Student: The target is a bacterial DUF2281 domain-containing protein, or possibly one domain of it.

Its sequence is: MSTFEQILLREVATLPESRQADVLAFIRFLKISLPDKEKIRADFKEALRDAQETAKRLNITQEDIDAEIRAVRDGKE

The starting design, a 70-residue minibinder, is: MSEEARRFLARLEIQQKAAAYIRVLERGAAEAGDPGNAEAAENFRRRFEAFSRVFEDQNDFTDEDARLLN

Modelled complex:
């Protein structure tokens, strides 16, 4: 049993029994509400294609991108 | 290397690359002064933030995702 599972069971055990059904209902709601990951990945890929076309129009090169990656890594705190 | 460590490295890589890409695009669009280019840069930032938030919450980044910005 994972540490998360142990914490979760402890939290549930301290609830009145009448509220345990509410916990299950909330978990089921969360499962139904999960994002559509494939749609979100597809939306990002489309935005990436548009960004690549923009970079081409702006004459942004891979060297420009690589230099900025290094700047991001160096400035990361 | 464990699968979780691999996913963490993929997440770090794509987030760093996307941040760089956004910064370069926004800078270039501002210099060009073309509203269409600025809009594309903003749209990419918005879509990446949505993508990143969902996949970070689910620890679902892959090596393929990290390579999208190569």
């Amino acid at each position: 049993m994972s540490t998360f599972e142990q914490i979760l069971l402890r939290e549930v055990a301290t609830l009145p029994e009448s509220r345990q059904a509410d916990v299950l209902a909330f978990i089921r709601f969360l499962k139904i509400s999960l994002p559509d990951k494939e749609k979100i990945r597809a939306d990002f890929k489309e935005a990436l294609r548009d960004a690549q076309e923009t970079a081409k129009r702006l004459n942004i090169t891979q060297e420009d991108i690589d230099a900025e990656i290094r700047a991001v890594r160096d400035g990361k705190e | 290397m464990s699968e979780e460590a691999r996913r963490f490295l993929a997440r770090l890589e794509i987030q760093q690359k996307a941040a760089a890409y956004i910064r370069v695009l926004e800078r270039g669009a501002a210099e060009a002064g073309d509203p269409g280019n600025a809009e594309a840069a903003e749209n990419f930032r918005r879509r990446f933030e949505a993508f990143s938030r969902v996949f970070e919450d689910q620890n679902d980044f892959t090596d393929e995702d990290a390579r999208l910005l190569n």

Where do they meet?

Tutor: Along a mostly helical stretch of the target, roughly Lys37 to Arg73. Its middle offers nonpolar residues such as Phe44, Leu48 and Ala51, while both ends carry charges. The structures and outcomes here all come from computer prediction, and none reflects a measurement. Each step alters the best design so far, the reference, and is judged against it.

Student: What does Arg23Tyr/Phe51Ile do?

Tutor: It ranks worse. In the reference, binder Arg23 on helix 1 forms a salt bridge with target Glu68, and binder Phe51 on helix 2 rests against target Ile40, Arg41 and Phe44. Losing the charge or the ring could matter, but the variant cannot be placed reliably, so its contacts are unknown.

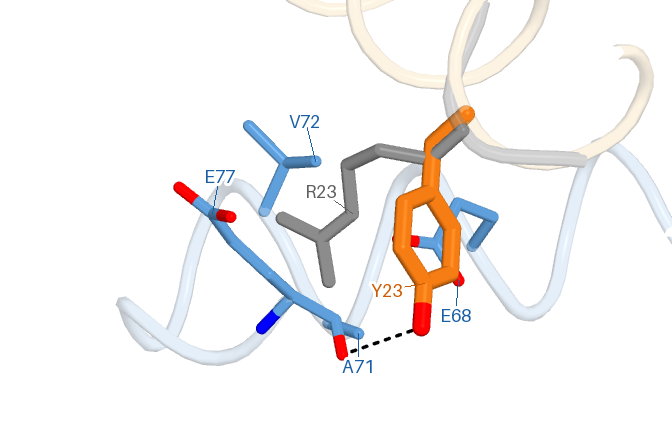
Arg23Tyr, with the old side chain gray, the new one orange, and target residues including Glu68 and Val72 blue. The close-ups each come from a single predicted structure, whose polar contacts are dashed; the text follows the consensus of the predictions, so the two can differ.

Student: And Ala20Lys/Ala32Lys?

Tutor: That pair is computed to be strongly unfavorable. On binder helix 1, Ala20 sits against target Glu68 and Ile69, while Ala32 only grazes target Leu58. A long lysine may not fit at position 20, though without a trustworthy model of the complex, neither change can be singled out.

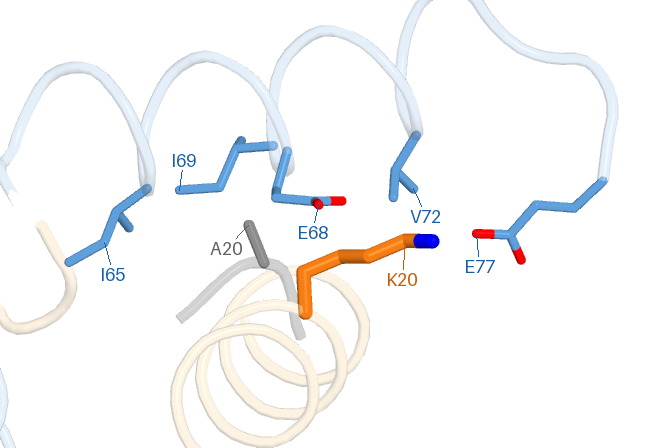
Ala20Lys with target Ile65, Glu68, Ile69 and Val72.

Student: How does Arg47Gly/Phe51His fare?

Tutor: It is predicted to diminish binding. Glycine removes the binder side chain that meets target Ala47 and may loosen helix 2, while histidine is more polar than the ring it replaces. These are inferences, since the variant's position on the target is uncertain.

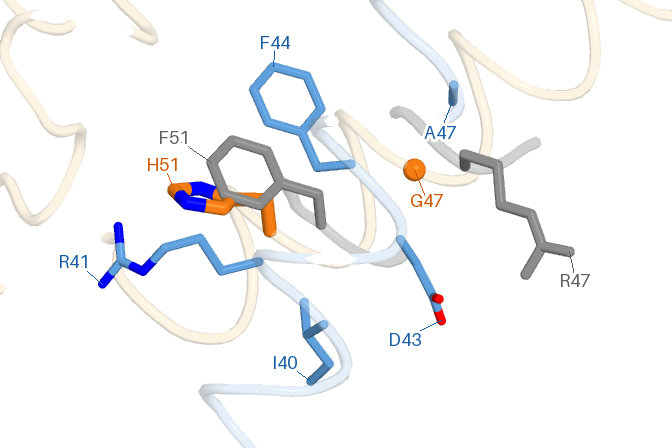
Arg47Gly/Phe51His with target Ile40, Arg41, Asp43, Phe44 and Ala47.

Student: What about Gln16Leu?

Tutor: It ranks about the same, so the reference stays. Binder Gln16, on helix 1, touches target Val72 and hydrogen-bonds to target Arg73. Leucine gives up that bond and adds target Ile69, while binder Lys17 and Ala19 lose their contacts. The gains and losses may cancel.

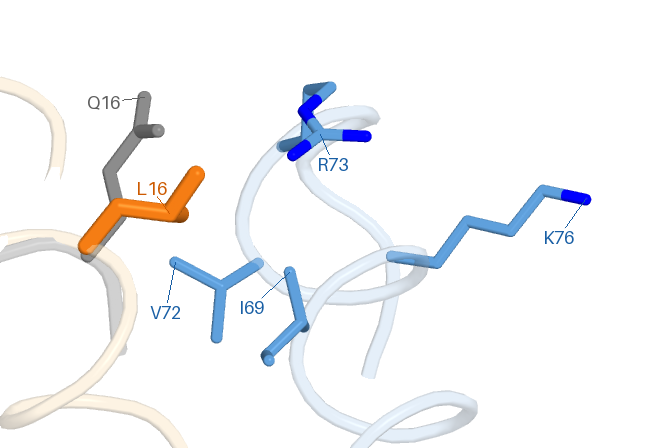
Gln16Leu beside target Ile69, Val72 and Arg73.

Student: What comes of Arg23Lys/Leu69Arg?

Tutor: This step ranks far worse and yields no dependable arrangement of the complex. Lysine retains the charge that pairs with target Glu68, but changes its reach. Arginine puts a charge in the binder's tail, where Leu69 lies against target Leu48. Either could be responsible.

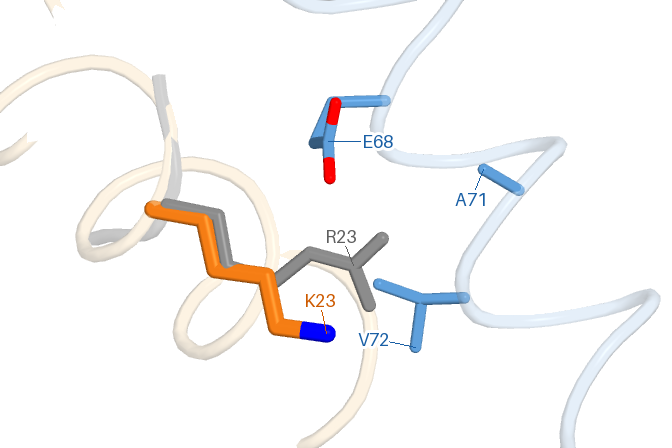
Arg23Lys with target Glu68, Ala71 and Val72.

Student: And Tyr21Phe?

Tutor: It is predicted to boost binding and becomes the reference. Binder Tyr21, on helix 1, contacts target Ala51 and Ile65. Phenylalanine keeps both and adds target Leu48, Gln52 and Ala55, although the helix loses some packing on target Val72 and Arg73. Without its hydroxyl, the ring probably settles more easily into this largely nonpolar patch.

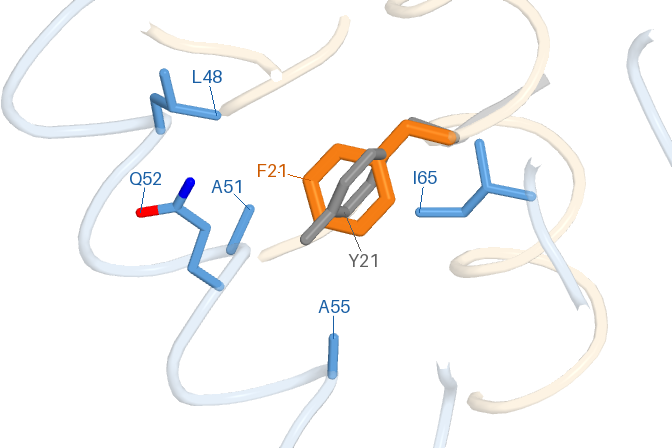
Tyr21Phe among target Leu48, Ala51, Gln52, Ala55 and Ile65.

Student: How does Arg47Val/Asn70Tyr compare?

Tutor: It is computed to be unfavorable. Valine keeps the arginine's contacts with target Asp43 and Ala47 and adds target Phe44, but offers the aspartate no positive charge, which may be the cost. Binder residue 70 only brushes target Gln62 either way, though its contribution is not isolated.

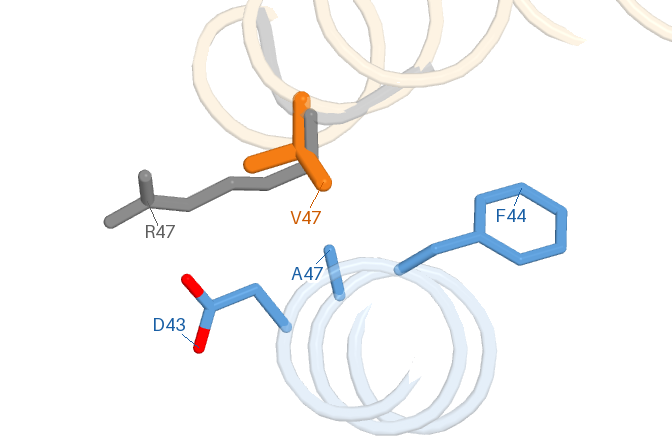
Arg47Val with target Asp43, Phe44 and Ala47.

Student: What does Asn37Asp do?

Tutor: It ranks better and is carried forward. On binder helix 2, both side chains lie against target Thr54 and Leu58, but aspartate also forms a salt bridge with target Arg57. Adding a complementary charge with little change in shape likely explains the gain, even as binder Phe21 loses touch with target Leu48.

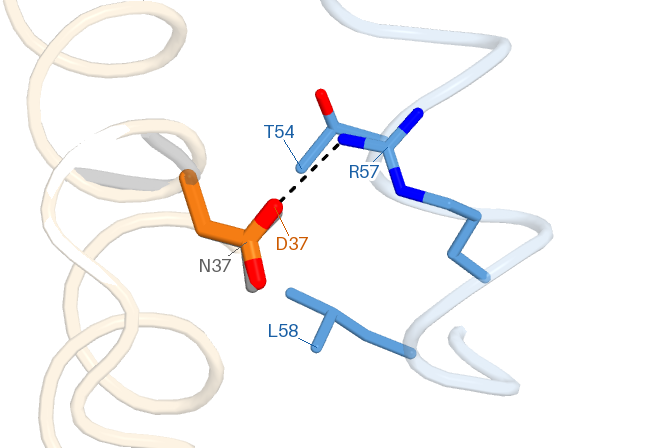
Asn37Asp beside target Thr54, Arg57 and Leu58.

Student: And Phe44Tyr, on the binder?

Tutor: That change is predicted to diminish binding. From helix 2, either ring meets target Phe44, Ala47, Leu48 and Ala51, so the contacts alone do not explain it. Plausibly, a hydroxyl is costly to bury among those nonpolar side chains.

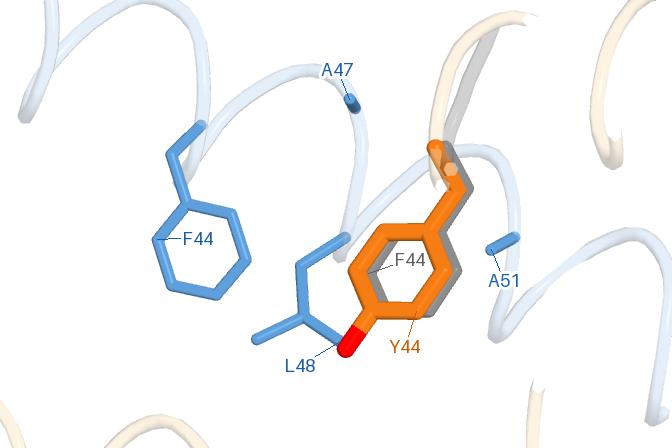
Binder Phe44Tyr with target Phe44, Ala47, Leu48 and Ala51.

Student: What happens with Phe21Leu/Phe44Leu?

Tutor: The pair ranks worse. Binder Leu21 reaches only target Ile65, giving up Ala51, Gln52 and Ala55, whereas binder Leu44 keeps the ring's partners. That suggests leucine is too small at position 21, although this step does not separate the changes.

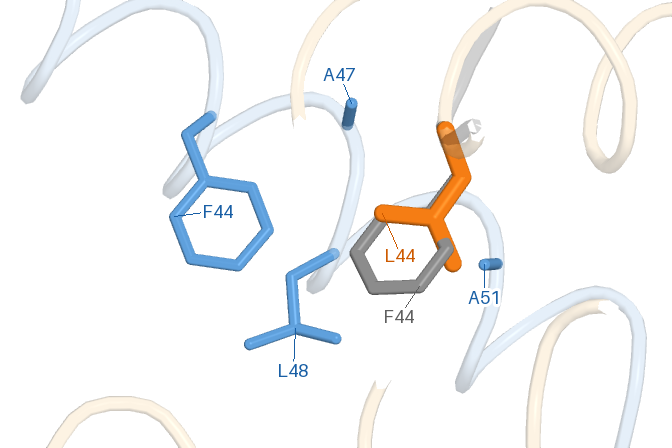
Binder Phe44Leu with target Phe44, Ala47, Leu48 and Ala51.

Student: How about Phe51Ser?

Tutor: It is computed to be unfavorable. In the reference, binder Phe51 covers target Arg41 and Phe44, and serine touches only the latter. A small polar group probably cannot replace the ring's broad packing surface.

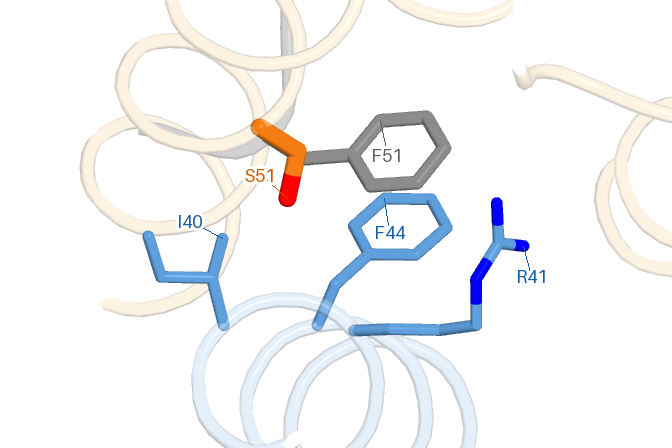
Phe51Ser with target Ile40, Arg41 and Phe44.

Student: And Phe44Leu/Ala50Glu?

Tutor: The ranking is essentially unchanged, and neither is kept. Leucine again preserves the contacts of binder position 44, and binder Phe21 regains target Leu48. Further along helix 2, Ala50 hardly reaches target Ile40, and glutamate there sits near the like charge of target Asp43. Leucine seems tolerated, though opposing effects could be hidden.

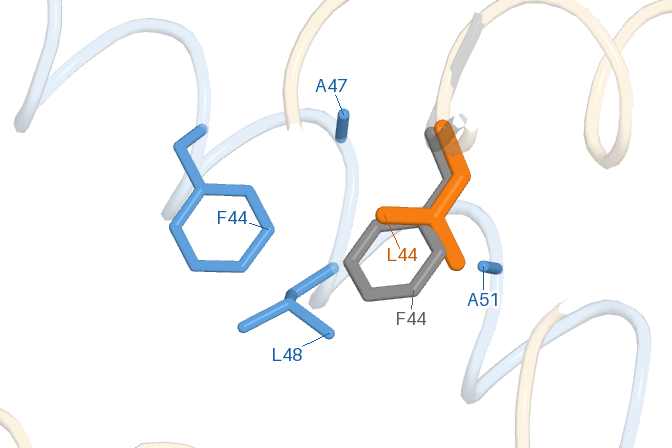
Binder Phe44Leu among target Phe44, Ala47, Leu48 and Ala51.

Student: What does Arg47Met do?

Tutor: It ranks worse. Methionine still lies against target Asp43 and Ala47, so lost packing is an unlikely cause. Arginine's positive charge probably suits the nearby aspartate, which also fits the steps containing glycine and valine here.

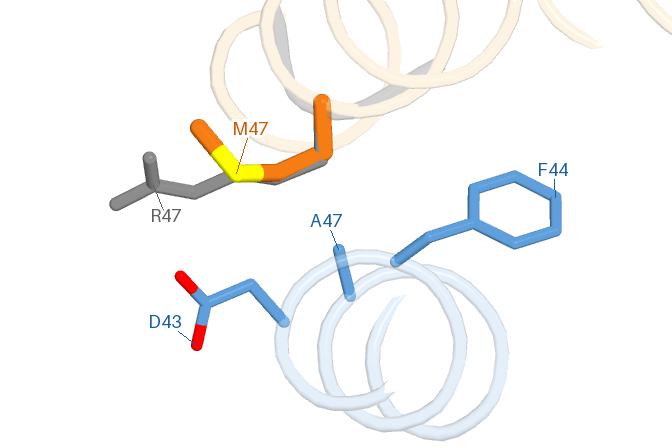
Arg47Met beside target Asp43, Phe44 and Ala47.

Student: How does Ile14Phe/Gln16Glu fare?

Tutor: It is computed to be favorable, and both helix 1 changes enter the reference. Binder Ile14 has no consistent partner, but phenylalanine reaches target Phe44. Binder Gln16 by now only skims target Ile69 and Arg73, whereas glutamate packs against the first and forms a salt bridge with the second. Aromatic packing, charge pairing or both could supply the gain.

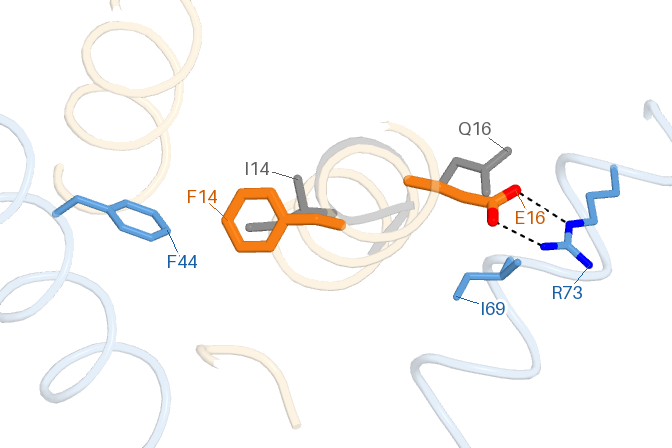
Ile14Phe/Gln16Glu with target Phe44, Ile69 and Arg73.

Student: What about Ala32Ser?

Tutor: It ranks about level with the reference and is not adopted. Either binder residue makes only glancing contact with target Leu58, so a small substitution at this edge probably matters little.

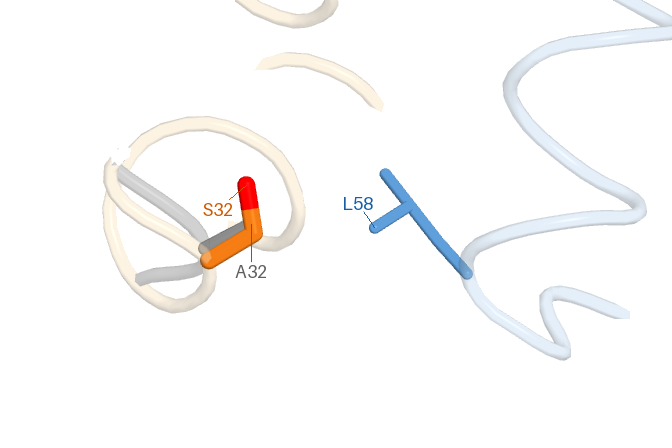
Ala32Ser beside target Leu58.

Student: And Phe44Met/Ala50Lys?

Tutor: Predicted binding hardly shifts, so the reference stands. Methionine, flexible and nonpolar, meets the same target residues as the ring. Lysine gains packing on target Ile40 and binder Arg47 forms a salt bridge with target Asp43, but binder Lys17 leaves target Ile69. These differences may offset one another.

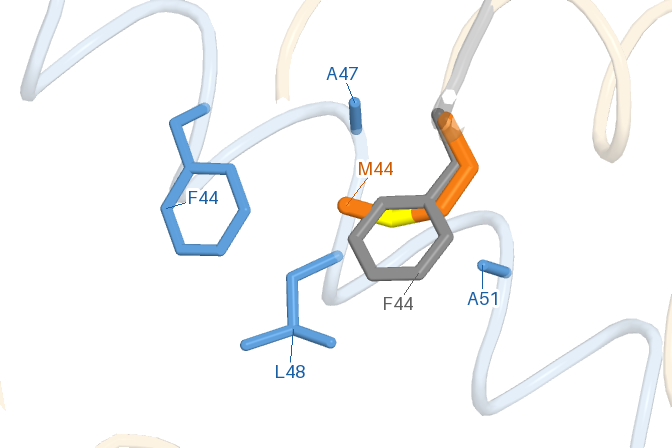
Binder Phe44Met with target Phe44, Ala47, Leu48 and Ala51.

Student: What comes of Ala40Val/Asp60Glu?

Tutor: It is computed to be roughly neutral and is not kept. On binder helix 2, Ala40 scarcely meets target Thr54, while valine reaches target Asp50 and Ala51. In the binder's loop, glutamate preserves Asp60's salt bridge with target Lys37 and backbone hydrogen bond to target Arg41, and adds packing on that lysine. Why the extra contacts bring no gain is unclear.

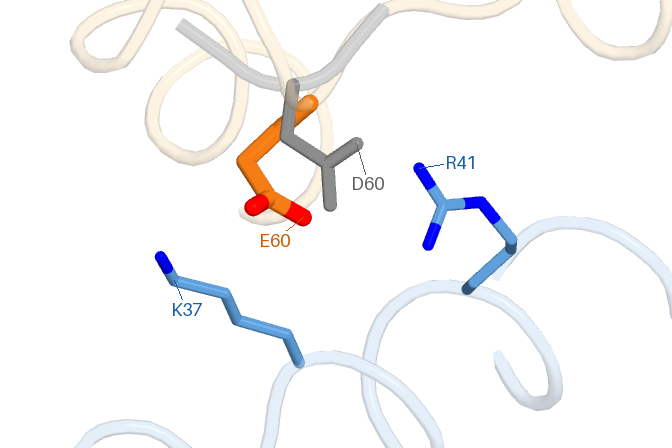
Asp60Glu with target Lys37 and Arg41.

Student: Which design ranks best overall?

Tutor: The one carrying Ile14Phe/Gln16Glu/Tyr21Phe/Asn37Asp. It ranks far better than the start, and its interface is predicted with confidence.

Its sequence is: MSEEARRFLARLEFQEKAAAFIRVLERGAAEAGDPGDAEAAENFRRRFEAFSRVFEDQNDFTDEDARLLN

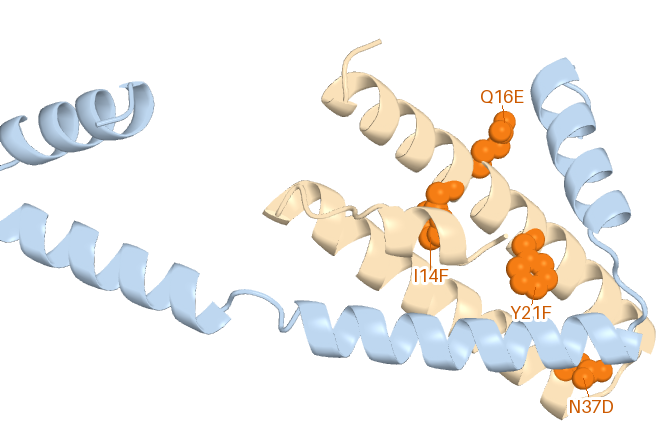
The whole final complex, with the target pale blue, the binder pale orange, and side chains that differ from the start as orange spheres.

Student: So what does this target want from a binder?

Tutor: The predictions favor a nonpolar core with matching charges around it. Binder Phe21 fills the patch around target Ala51, Ala55 and Ile65, while binder Phe14, Phe44, Phe48 and Phe51 gather on target Phe44. Binder position 44 appears to need a sizable nonpolar side chain, with leucine and methionine tolerated in paired changes.

Around that core, the favored design sets acidic binder residues at 16, 37, 60 and 65 opposite target Arg73, Arg57, Lys37 and Arg41, respectively. Binder Arg23 and Arg27 pair with target Glu68, and binder Arg47 lies beside target Asp43.

On the binder, the predictions argue against a ring hydroxyl at 21 or 44, a small polar residue at 51, and losing the charge at 47. Less certainly, because the evidence comes from pairs, they also discourage shrinking Phe21, replacing Arg23, or putting long positive side chains in place of Ala20 or Leu69.